Designing a minibinder against a bacterial DUF5615 domain-containing protein

A glutamate stands out at this site: it sits where an acidic loop of the target runs into an exposed β-strand, and both a strand and a helix of the 67-residue starting binder touch it. Every structure and binding effect described here comes from computation, with nothing measured.

The target, a DUF5615 domain-containing protein: MKFLIDECLHTSLVAVAQDHGHDCFHINWLGLSGETDWDLMPRIVAEDFTFVTNNARDFRKLYAKEALHAGLVIIVPQVLPALQRELFLATLDELANRNDLVNEVIEMTIEDGEAILTRYALPE

The starting binder: QDYYYIRVMLGGKSVEVEFTKEDVKNPEAYQKIKERLERLANSDDPRIRRLGKKALRALERRAKRLQ

The two are predicted to dock like this:
């Protein structure tokens, strides 16, 4: 798969994806830092990125209007890079067991030390 | 497809549930899903018990948004 990691997530997620046989880029490395979400979406869709973000509210709204996309991954905000990597690893394990993420979302949260993965279609 | 898949994970163990909007809106179907998770939430294995309780809460939160 080809991942694009949002600005607010740690660059170390790139190595995690690459170690598992995926292409992965960080938004800072493509010179896309500071782009509005609205301006970023056409690039994400046109280049078939699977987008990884902690901004659930804004990107769920944008992806709800997108007829065809390569998937959205939402990682809980305000967690340190080590936990970001753990949650992203759990996402990659899910993707290894199932089809690609076309028109789907994976949300990763943690409650009392327990990781919770939720997967669903968007748009519905 | 309008399905939802939830997996709760701790220490190499997991509990999973999969359901549709139709499952949530059908009281008999929803009760069967809940009963399965309730059995796990009463497991003798403390890790499965914790995961079962968490999965049941996650199911209930998602189901509330679908009603």
């Amino acid at each position: 798969m080809k991942f694009l990691i949002d600005e607010c997530l740690h660059t170390s997620l790139v190595a995690v994806a690459q170690d598992h046989g995926h292409d992965c880029f960080h938004i800072n490395w493509l010179g896309l830092s500071g782009e509005t979400d609205w301006d970023l979406m056409p690039r994400i869709v046109a280049e078939d990125f699977t987008f990884v973000t902690n901004n659930a509210r804004d990107f769920r709204k944008l992806y709800a209007k997108e007829a065809l996309h390569a998937g959205l991954v939402i990682i809980v905000p305000q967690v340190l890079p080590a936990l970001q990597r753990e949650l992203f690893l759990a996402t990659l394990d899910e993707l290894a067991n199932r089809n690609d993420l076309v028109n789907e979302v994976i949300e990763m949260t943690i409650e009392d030390g327990e990781a919770i993965l939720t997967r669903y279609a968007l748009p519905e | 497809q309008d399905y939802y898949y939830i997996r709760v994970m701790l220490g190499g163990k997991s509990v999973e549930v999969e359901f549709t909007k139709e499952d949530v809106k059908n009281p008999e179907a929803y009760q069967k899903i809940k009963e399965r998770l309730e059995r796990l939430a009463n497991s003798d294995d403390p890790r499965i018990r914790r995961l079962g309780k968490k999965a049941l809460r996650a199911l209930e939160r998602r189901a509330k948004r679908l009603q």

That glutamate is the target's Glu114. The binder's first strand pairs with the target strand through backbone hydrogen bonds to Ala115, Leu117 and Arg119, while its third helix faces the target's Glu111, Asp112 and Glu114. Each round mutates the binder and compares it with the reference, the best design so far.

What does p.Arg7Ile do? Arg7, on the binder's first strand, forms a salt bridge with the target's Glu94 and pairs its backbone with Leu117. Predicted binding is far weaker. No reliable pose emerges, plausibly because a short hydrocarbon side chain offers the carboxylate no partner.

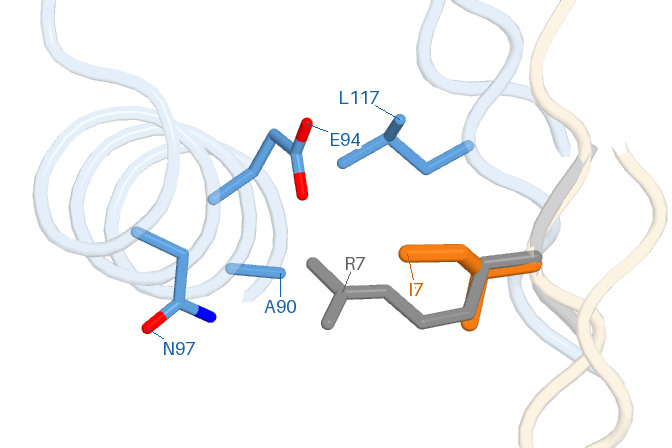
The mutation p.Arg7Ile near the target's Glu94 and Leu117, with the old side chain gray, the new one orange and target residues blue. Throughout, dashed lines are the polar contacts of just the one model drawn; the discussion ignores those that don't recur across predictions.

How does p.Tyr4Glu/p.Glu18Gln fare? Binder Tyr4 lies against the target's Tyr120 and hydrogen-bonds to Glu124; Glu18, on the second strand, has no lasting contact. The modelled interface deteriorates. Glu4 still touches Tyr120 but loses the hydrogen bond, Gln18 finds no partner, and nearby packing rearranges. An acid near Glu124 may be unwelcome, though the mutations are not separated.

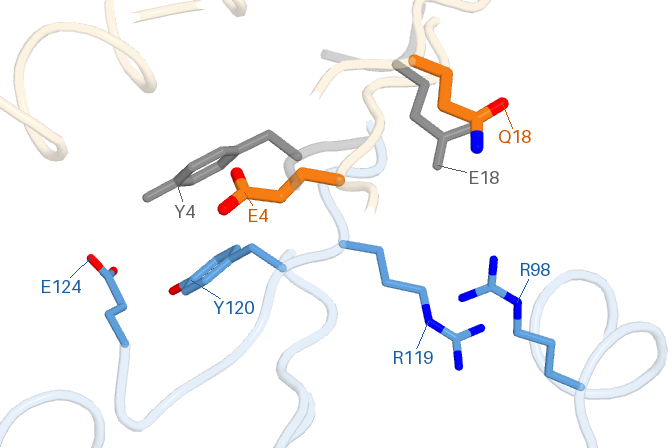
The mutations p.Tyr4Glu/p.Glu18Gln with the target's Arg98, Tyr120 and Glu124.

What follows from p.Lys54Tyr? From the third helix, binder Lys54 forms salt bridges with the target's Glu111, Asp112 and Glu114 and rests against Ile116. The variant is a much poorer predicted binder. Its placement is uncertain, and a rigid ring may fit badly among these crowded acids.

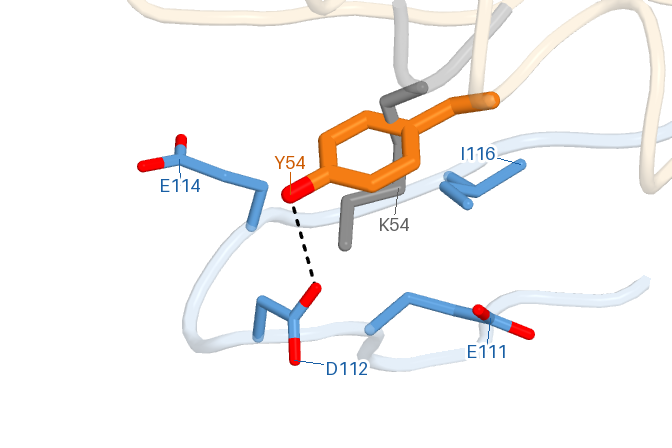
The mutation p.Lys54Tyr with the target's Glu111, Asp112, Glu114 and Ile116.

And p.Met9Asn? Binder Met9 pairs its backbone with the target's Ala115 and lays its side chain over Ala115 and Leu117. By the model, this design is far less likely to bind. It has no convincing pose; short, polar asparagine is probably a poor cover for this hydrophobic patch.

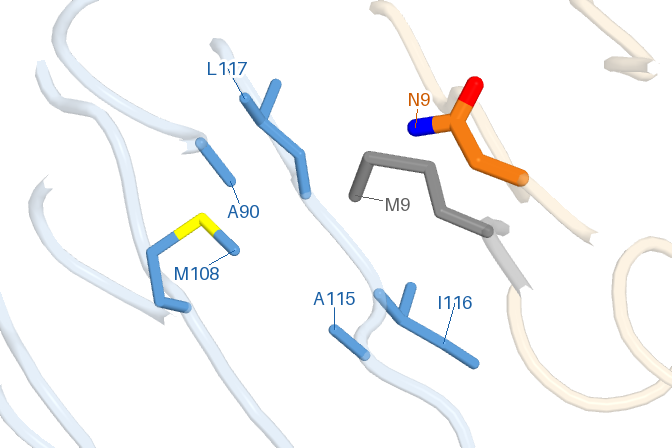
The mutation p.Met9Asn with the target's Ala90, Ala115 and Leu117.

What comes of p.Leu10Val/p.Lys21Arg? Binder Leu10 leans on the target's Glu114, and Lys21, in the first helix, forms a salt bridge with Glu124. The pair is greatly inferior by the score. With no dependable pose, the cause is unclear: arginine keeps the charge, while valine shortens the reach toward Glu114.

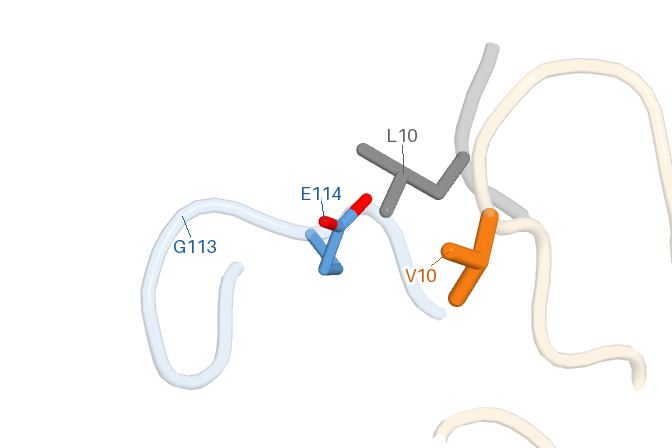
The mutation p.Leu10Val with the target's Gly113 and Glu114.

How does the model treat p.Arg7Asn/p.Leu10Ile? These replace the binder's salt bridge partner for the target's Glu94 and the leucine against Glu114. Predicted binding weakens sharply. The complex cannot be placed with confidence. Position 7 again loses its charge and position 10 again branches close to the backbone, and either could matter.

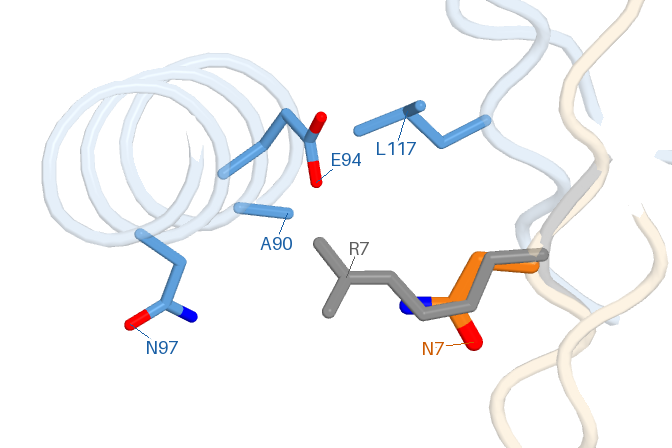
The mutation p.Arg7Asn with the target's Glu94 and Leu117.

What about p.Tyr3Asp? Binder Tyr3, at the start of the first strand, hydrogen-bonds to the target's Glu104. The modelled interface deteriorates badly. No firm pose remains. Aspartate may repel Glu104, and it is also a poor strand former.

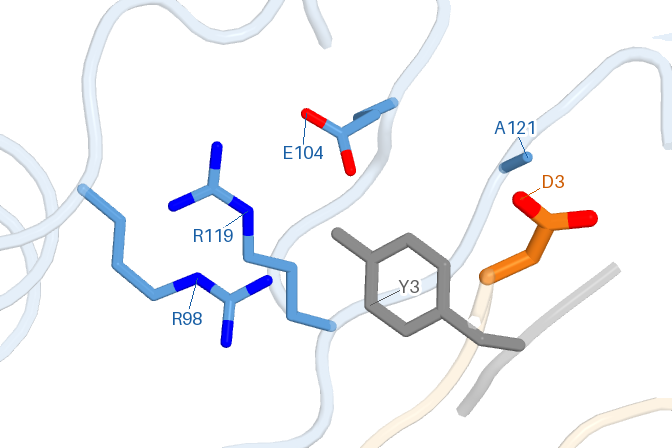
The mutation p.Tyr3Asp with the target's Glu104, Arg119 and Ala121.

Where does p.Tyr5Trp/p.Ile6Gln lead? Binder Tyr5 covers the target's Leu117 and Arg119 and pairs with the Arg119 backbone, while Ile6 only grazes Ile116, Leu117 and Thr118. The result is a far poorer predicted binder. It settles into no trustworthy pose. The larger ring could crowd the interface, or losing isoleucine could unsettle the strand.

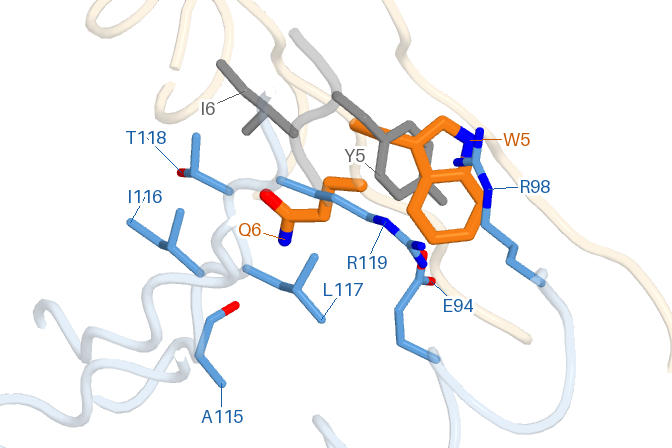
The mutations p.Tyr5Trp/p.Ile6Gln, laid onto the reference pose, with the target's Ile116, Leu117, Thr118 and Arg119.

What happens with p.Arg7Lys/p.Leu10Lys? In the reference, binder Arg7 pairs with the target's Glu94 and Leu10 touches Glu114. Predicted binding is far stronger, and both mutations enter the new reference. Lys7 keeps the salt bridge and the backbone bond to Leu117, and Lys10 lies along Gly113 and Glu114. Binder Tyr5 gains contact with Glu94 and Lys54 bonds to the Glu111 backbone, although Met9 leaves Leu117. Extra positive charge near the acidic loop may help, but neither lysine is tested alone.

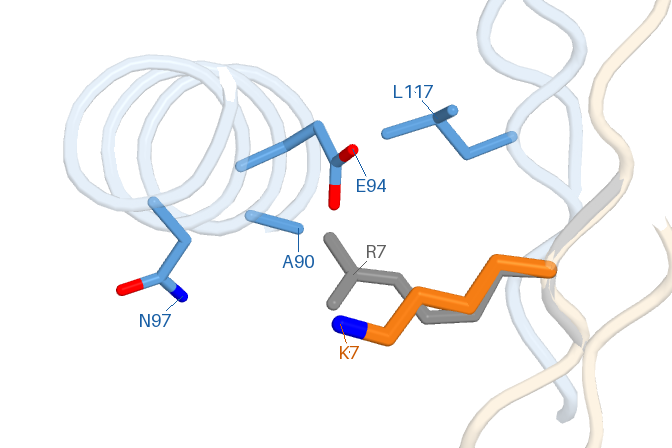
The mutation p.Arg7Lys with the target's Glu94 and Leu117.

What does p.Glu18Gly/p.Leu51His bring? Binder Glu18 now forms a salt bridge with the target's Arg98, and Leu51, in the third helix, rests on Glu114. The model rates the variant much less likely to bind. Its pose is unresolved. Glycine removes the salt bridge and may loosen the second strand, while histidine may fit poorly in leucine's place.

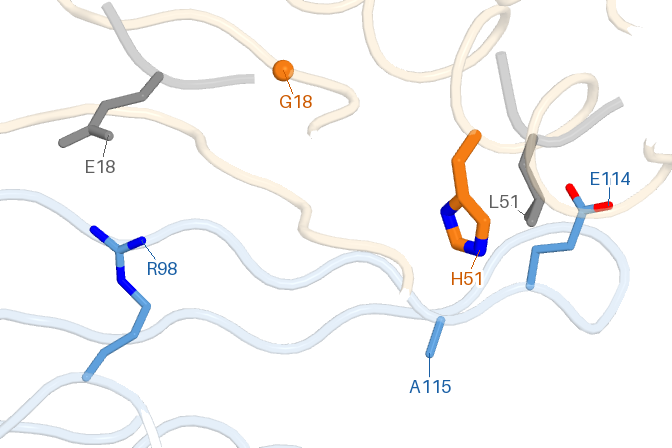
The mutations p.Glu18Gly/p.Leu51His, laid onto the reference pose, with the target's Arg98, Glu114 and Ala115.

How does p.Lys7Trp/p.Arg62Val compare? Binder Lys7 holds the salt bridge to the target's Glu94, whereas Arg62, in the third helix, just brushes Glu107, Thr118 and Tyr120. By the score, it is far inferior. No reliable pose appears, as with the other uncharged residues at position 7, although valine may contribute.

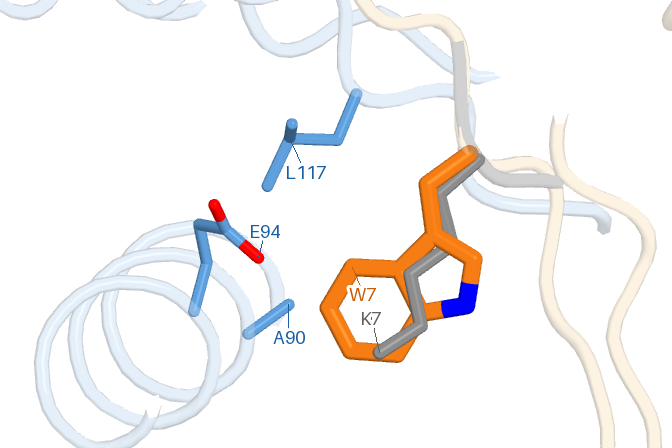
The mutation p.Lys7Trp with the target's Ala90, Glu94 and Leu117.

What of p.Tyr5Trp/p.Arg62Val? Binder Tyr5 now touches the target's Glu94, Arg98, Leu117 and Arg119, and Arg62 is at the fringe. The modelled interface deteriorates markedly. Trp5 keeps the backbone pairing and most of the packing but loses Arg98, as does binder Glu18, and Val62 merely skims Thr118. Binder Arg57 and Arg65 gain salt bridges to Glu111 and Glu107. Tryptophan may displace Arg98, but neither mutation is ever tried alone.

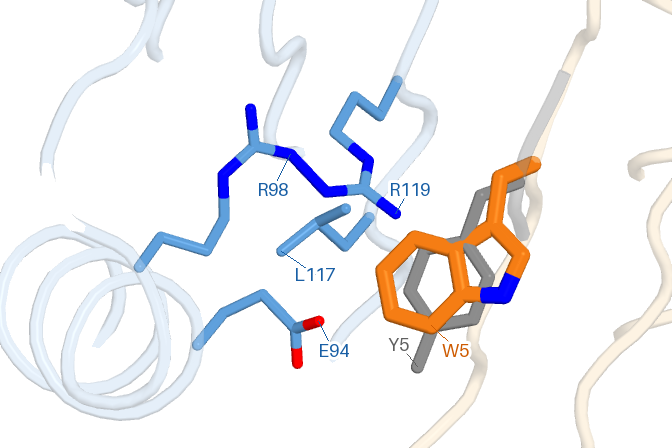
The mutation p.Tyr5Trp with the target's Glu94, Arg98, Leu117 and Arg119.

What is the effect of p.Lys21Thr/p.Arg61Lys? Binder Lys21 forms a salt bridge with the target's Glu124, and Arg61, in the third helix, with Glu111. Predicted binding is weaker. Neither new residue keeps a steady contact, so the loss of these outlying charge pairs is a likely cause.

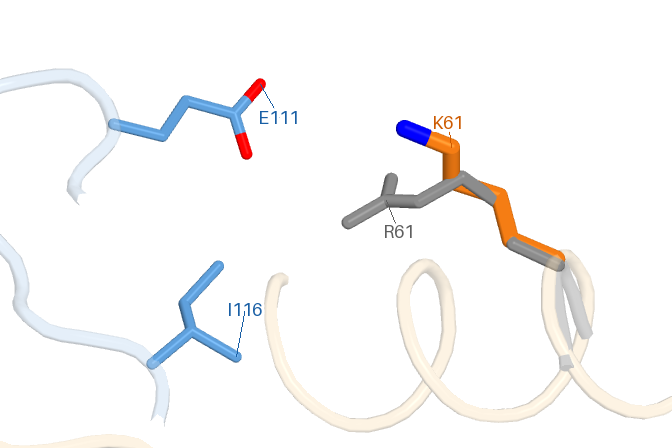
The mutation p.Arg61Lys with the target's Glu111 and Ile116.

And p.Tyr3Phe/p.Ile6Arg? Both binder residues now touch the target only lightly, Tyr3 at Arg119 to Ala121 and Ile6 at Ile116 to Thr118. This is a much poorer predicted binder. It lacks a credible pose, which such faint contacts do not explain; Ile6 may support the binder's own fold.

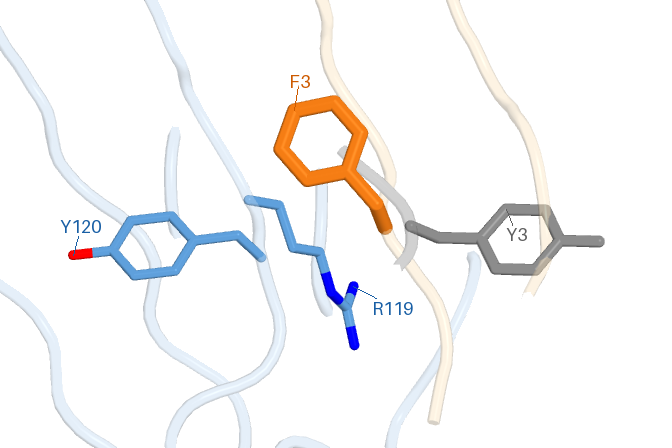
The mutation p.Tyr3Phe with the target's Arg119 and Tyr120.

How does p.Arg50Leu/p.Arg61Lys turn out? Binder Arg50, in the third helix, lies against the target's Glu114, forms a salt bridge with it and bonds to the Asp112 backbone; Arg61 pairs with Glu111. The design scores as greatly inferior. Leu50 keeps only the packing, and binder Leu51 loses Glu114, although Lys10 gains a salt bridge there. Lys61 retains Glu111 this time, which suggests, without proving, that the cost lies mainly at position 50.

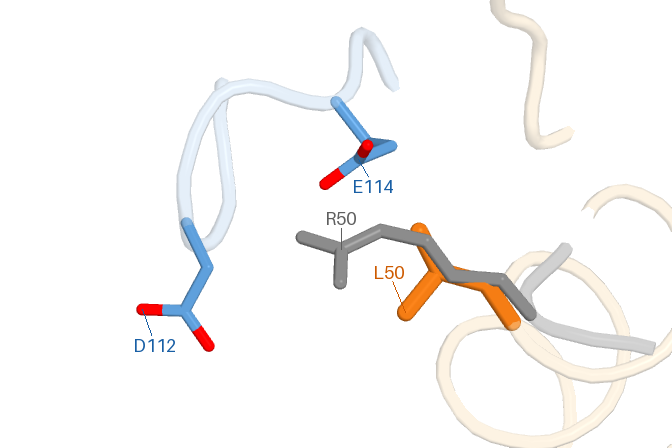
The mutation p.Arg50Leu with the target's Asp112 and Glu114.

What does p.Leu51Tyr change? Binder Leu51 sits against the target's Glu114. Binding becomes much less likely, by the model. Tyr51 still touches Glu114, but binder Arg50 stops packing there, and Lys54 loses Ile116 and its salt bridge to Glu111. Despite some new contacts elsewhere, the ring seems to disturb its neighbors.

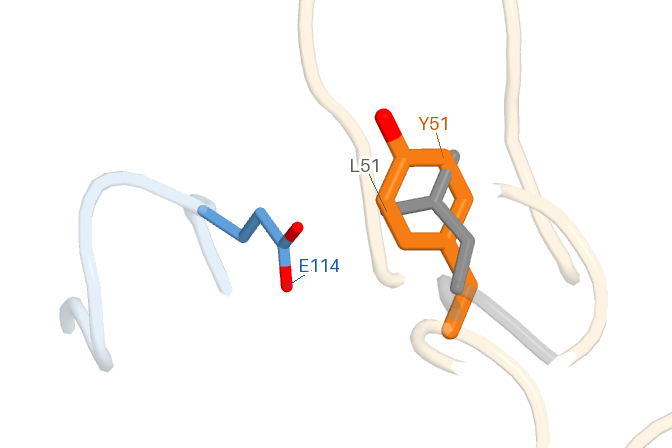
The mutation p.Leu51Tyr with the target's Glu114.

How about p.Leu51Phe, at the same contact with the target's Glu114? Predicted binding is far weaker. No secure pose is found. Since phenylalanine lacks tyrosine's hydroxyl, the shared difficulty is probably the ring's bulk and shape.

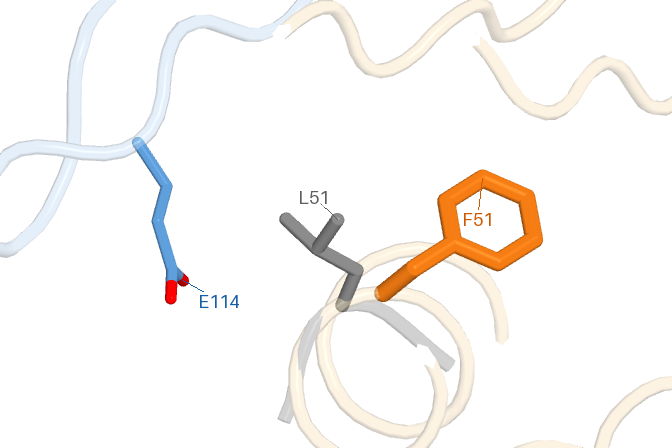
The mutation p.Leu51Phe, laid onto the reference pose, with the target's Glu114.

What results from p.Lys54Gln? Binder Lys54 has salt bridges to the target's Glu111, Asp112 and Glu114, a bond to the Glu111 backbone and contact with Ile116. The modelled interface improves, and this variant becomes the reference. Gln54 gives up the salt bridges but keeps the backbone bond and Ile116, and hydrogen-bonds to Glu114. Binder Arg57 picks up Asp112 and Met9 reaches Ala90, while the salt bridges of Glu18 and Arg61 disappear. Taken with the tyrosine result, this suggests that a slim, flexible hydrogen-bond donor matters more here than charge.

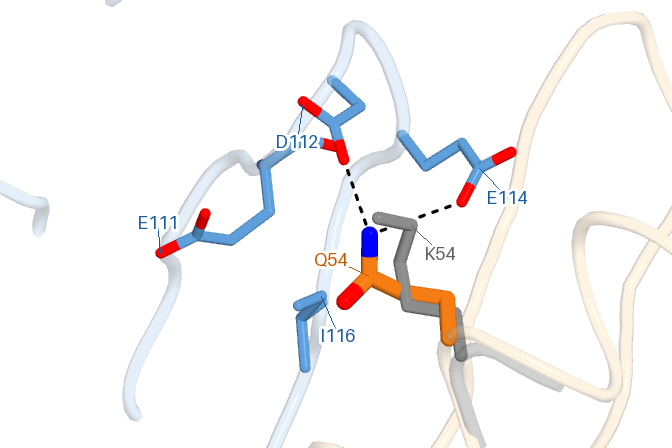
The mutation p.Lys54Gln with the target's Glu111, Asp112, Glu114 and Ile116.

What does the model make of p.Arg50Tyr/p.Leu51Lys? Both binder residues press against the target's Glu114 in this reference. The variant is a far poorer predicted binder. No confident placement emerges. Moving the positive charge along by a residue and adding a ring may spoil the helix's fit, but the effects cannot be separated.

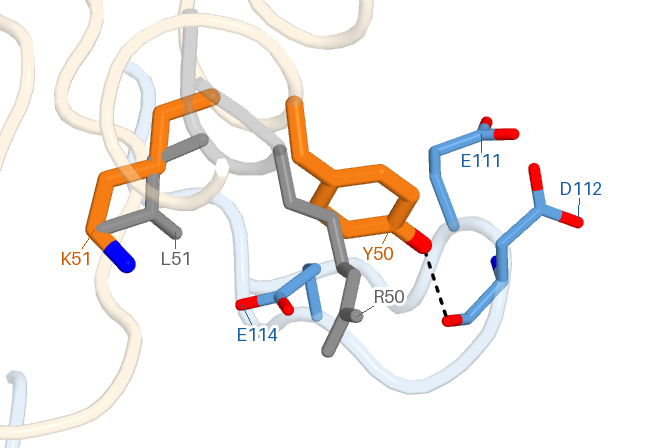
The mutations p.Arg50Tyr/p.Leu51Lys with the target's Glu111, Asp112 and Glu114.

The best design overall carries p.Arg7Lys/p.Leu10Lys/p.Lys54Gln. It is a far better predicted binder than the start, with a confidently modelled interface.

Its sequence: QDYYYIKVMKGGKSVEVEFTKEDVKNPEAYQKIKERLERLANSDDPRIRRLGKQALRALERRAKRLQ

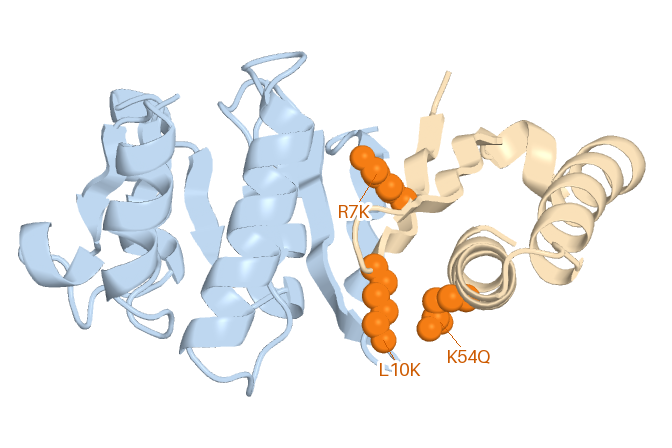
The final complex, with the target pale blue, the binder pale orange and the side chains that differ from the start as orange spheres.

The predictions favor a binder strand whose positions 5, 7 and 9 pair with the backbone of the target's Arg119, Leu117 and Ala115. Along it, they favor tyrosines at 3 to 5, isoleucine at 6, a long positive side chain at 7 for Glu94, and hydrophobic methionine at 9 over Ala90 and Ala115. Lysine at 10, beside Glu114, is favored together with lysine at 7. On the third helix, they favor arginine at 50 and leucine at 51 against Glu114, and glutamine at 54 to bond with Glu111 and Glu114 while touching Ile116. Binder Lys21, Arg57 and Arg62 complete the edge, pairing with the target's Glu124, Asp112 and Glu107.

The clearest things to avoid, by the model, are aromatic rings at 51 or 54, an uncharged residue at 7, asparagine at 9 and aspartate at 3. Tryptophan at 5, branched valine or isoleucine at 10, and replacements at 4, 6 or 50 also look unfavorable, though the evidence comes only from paired mutations.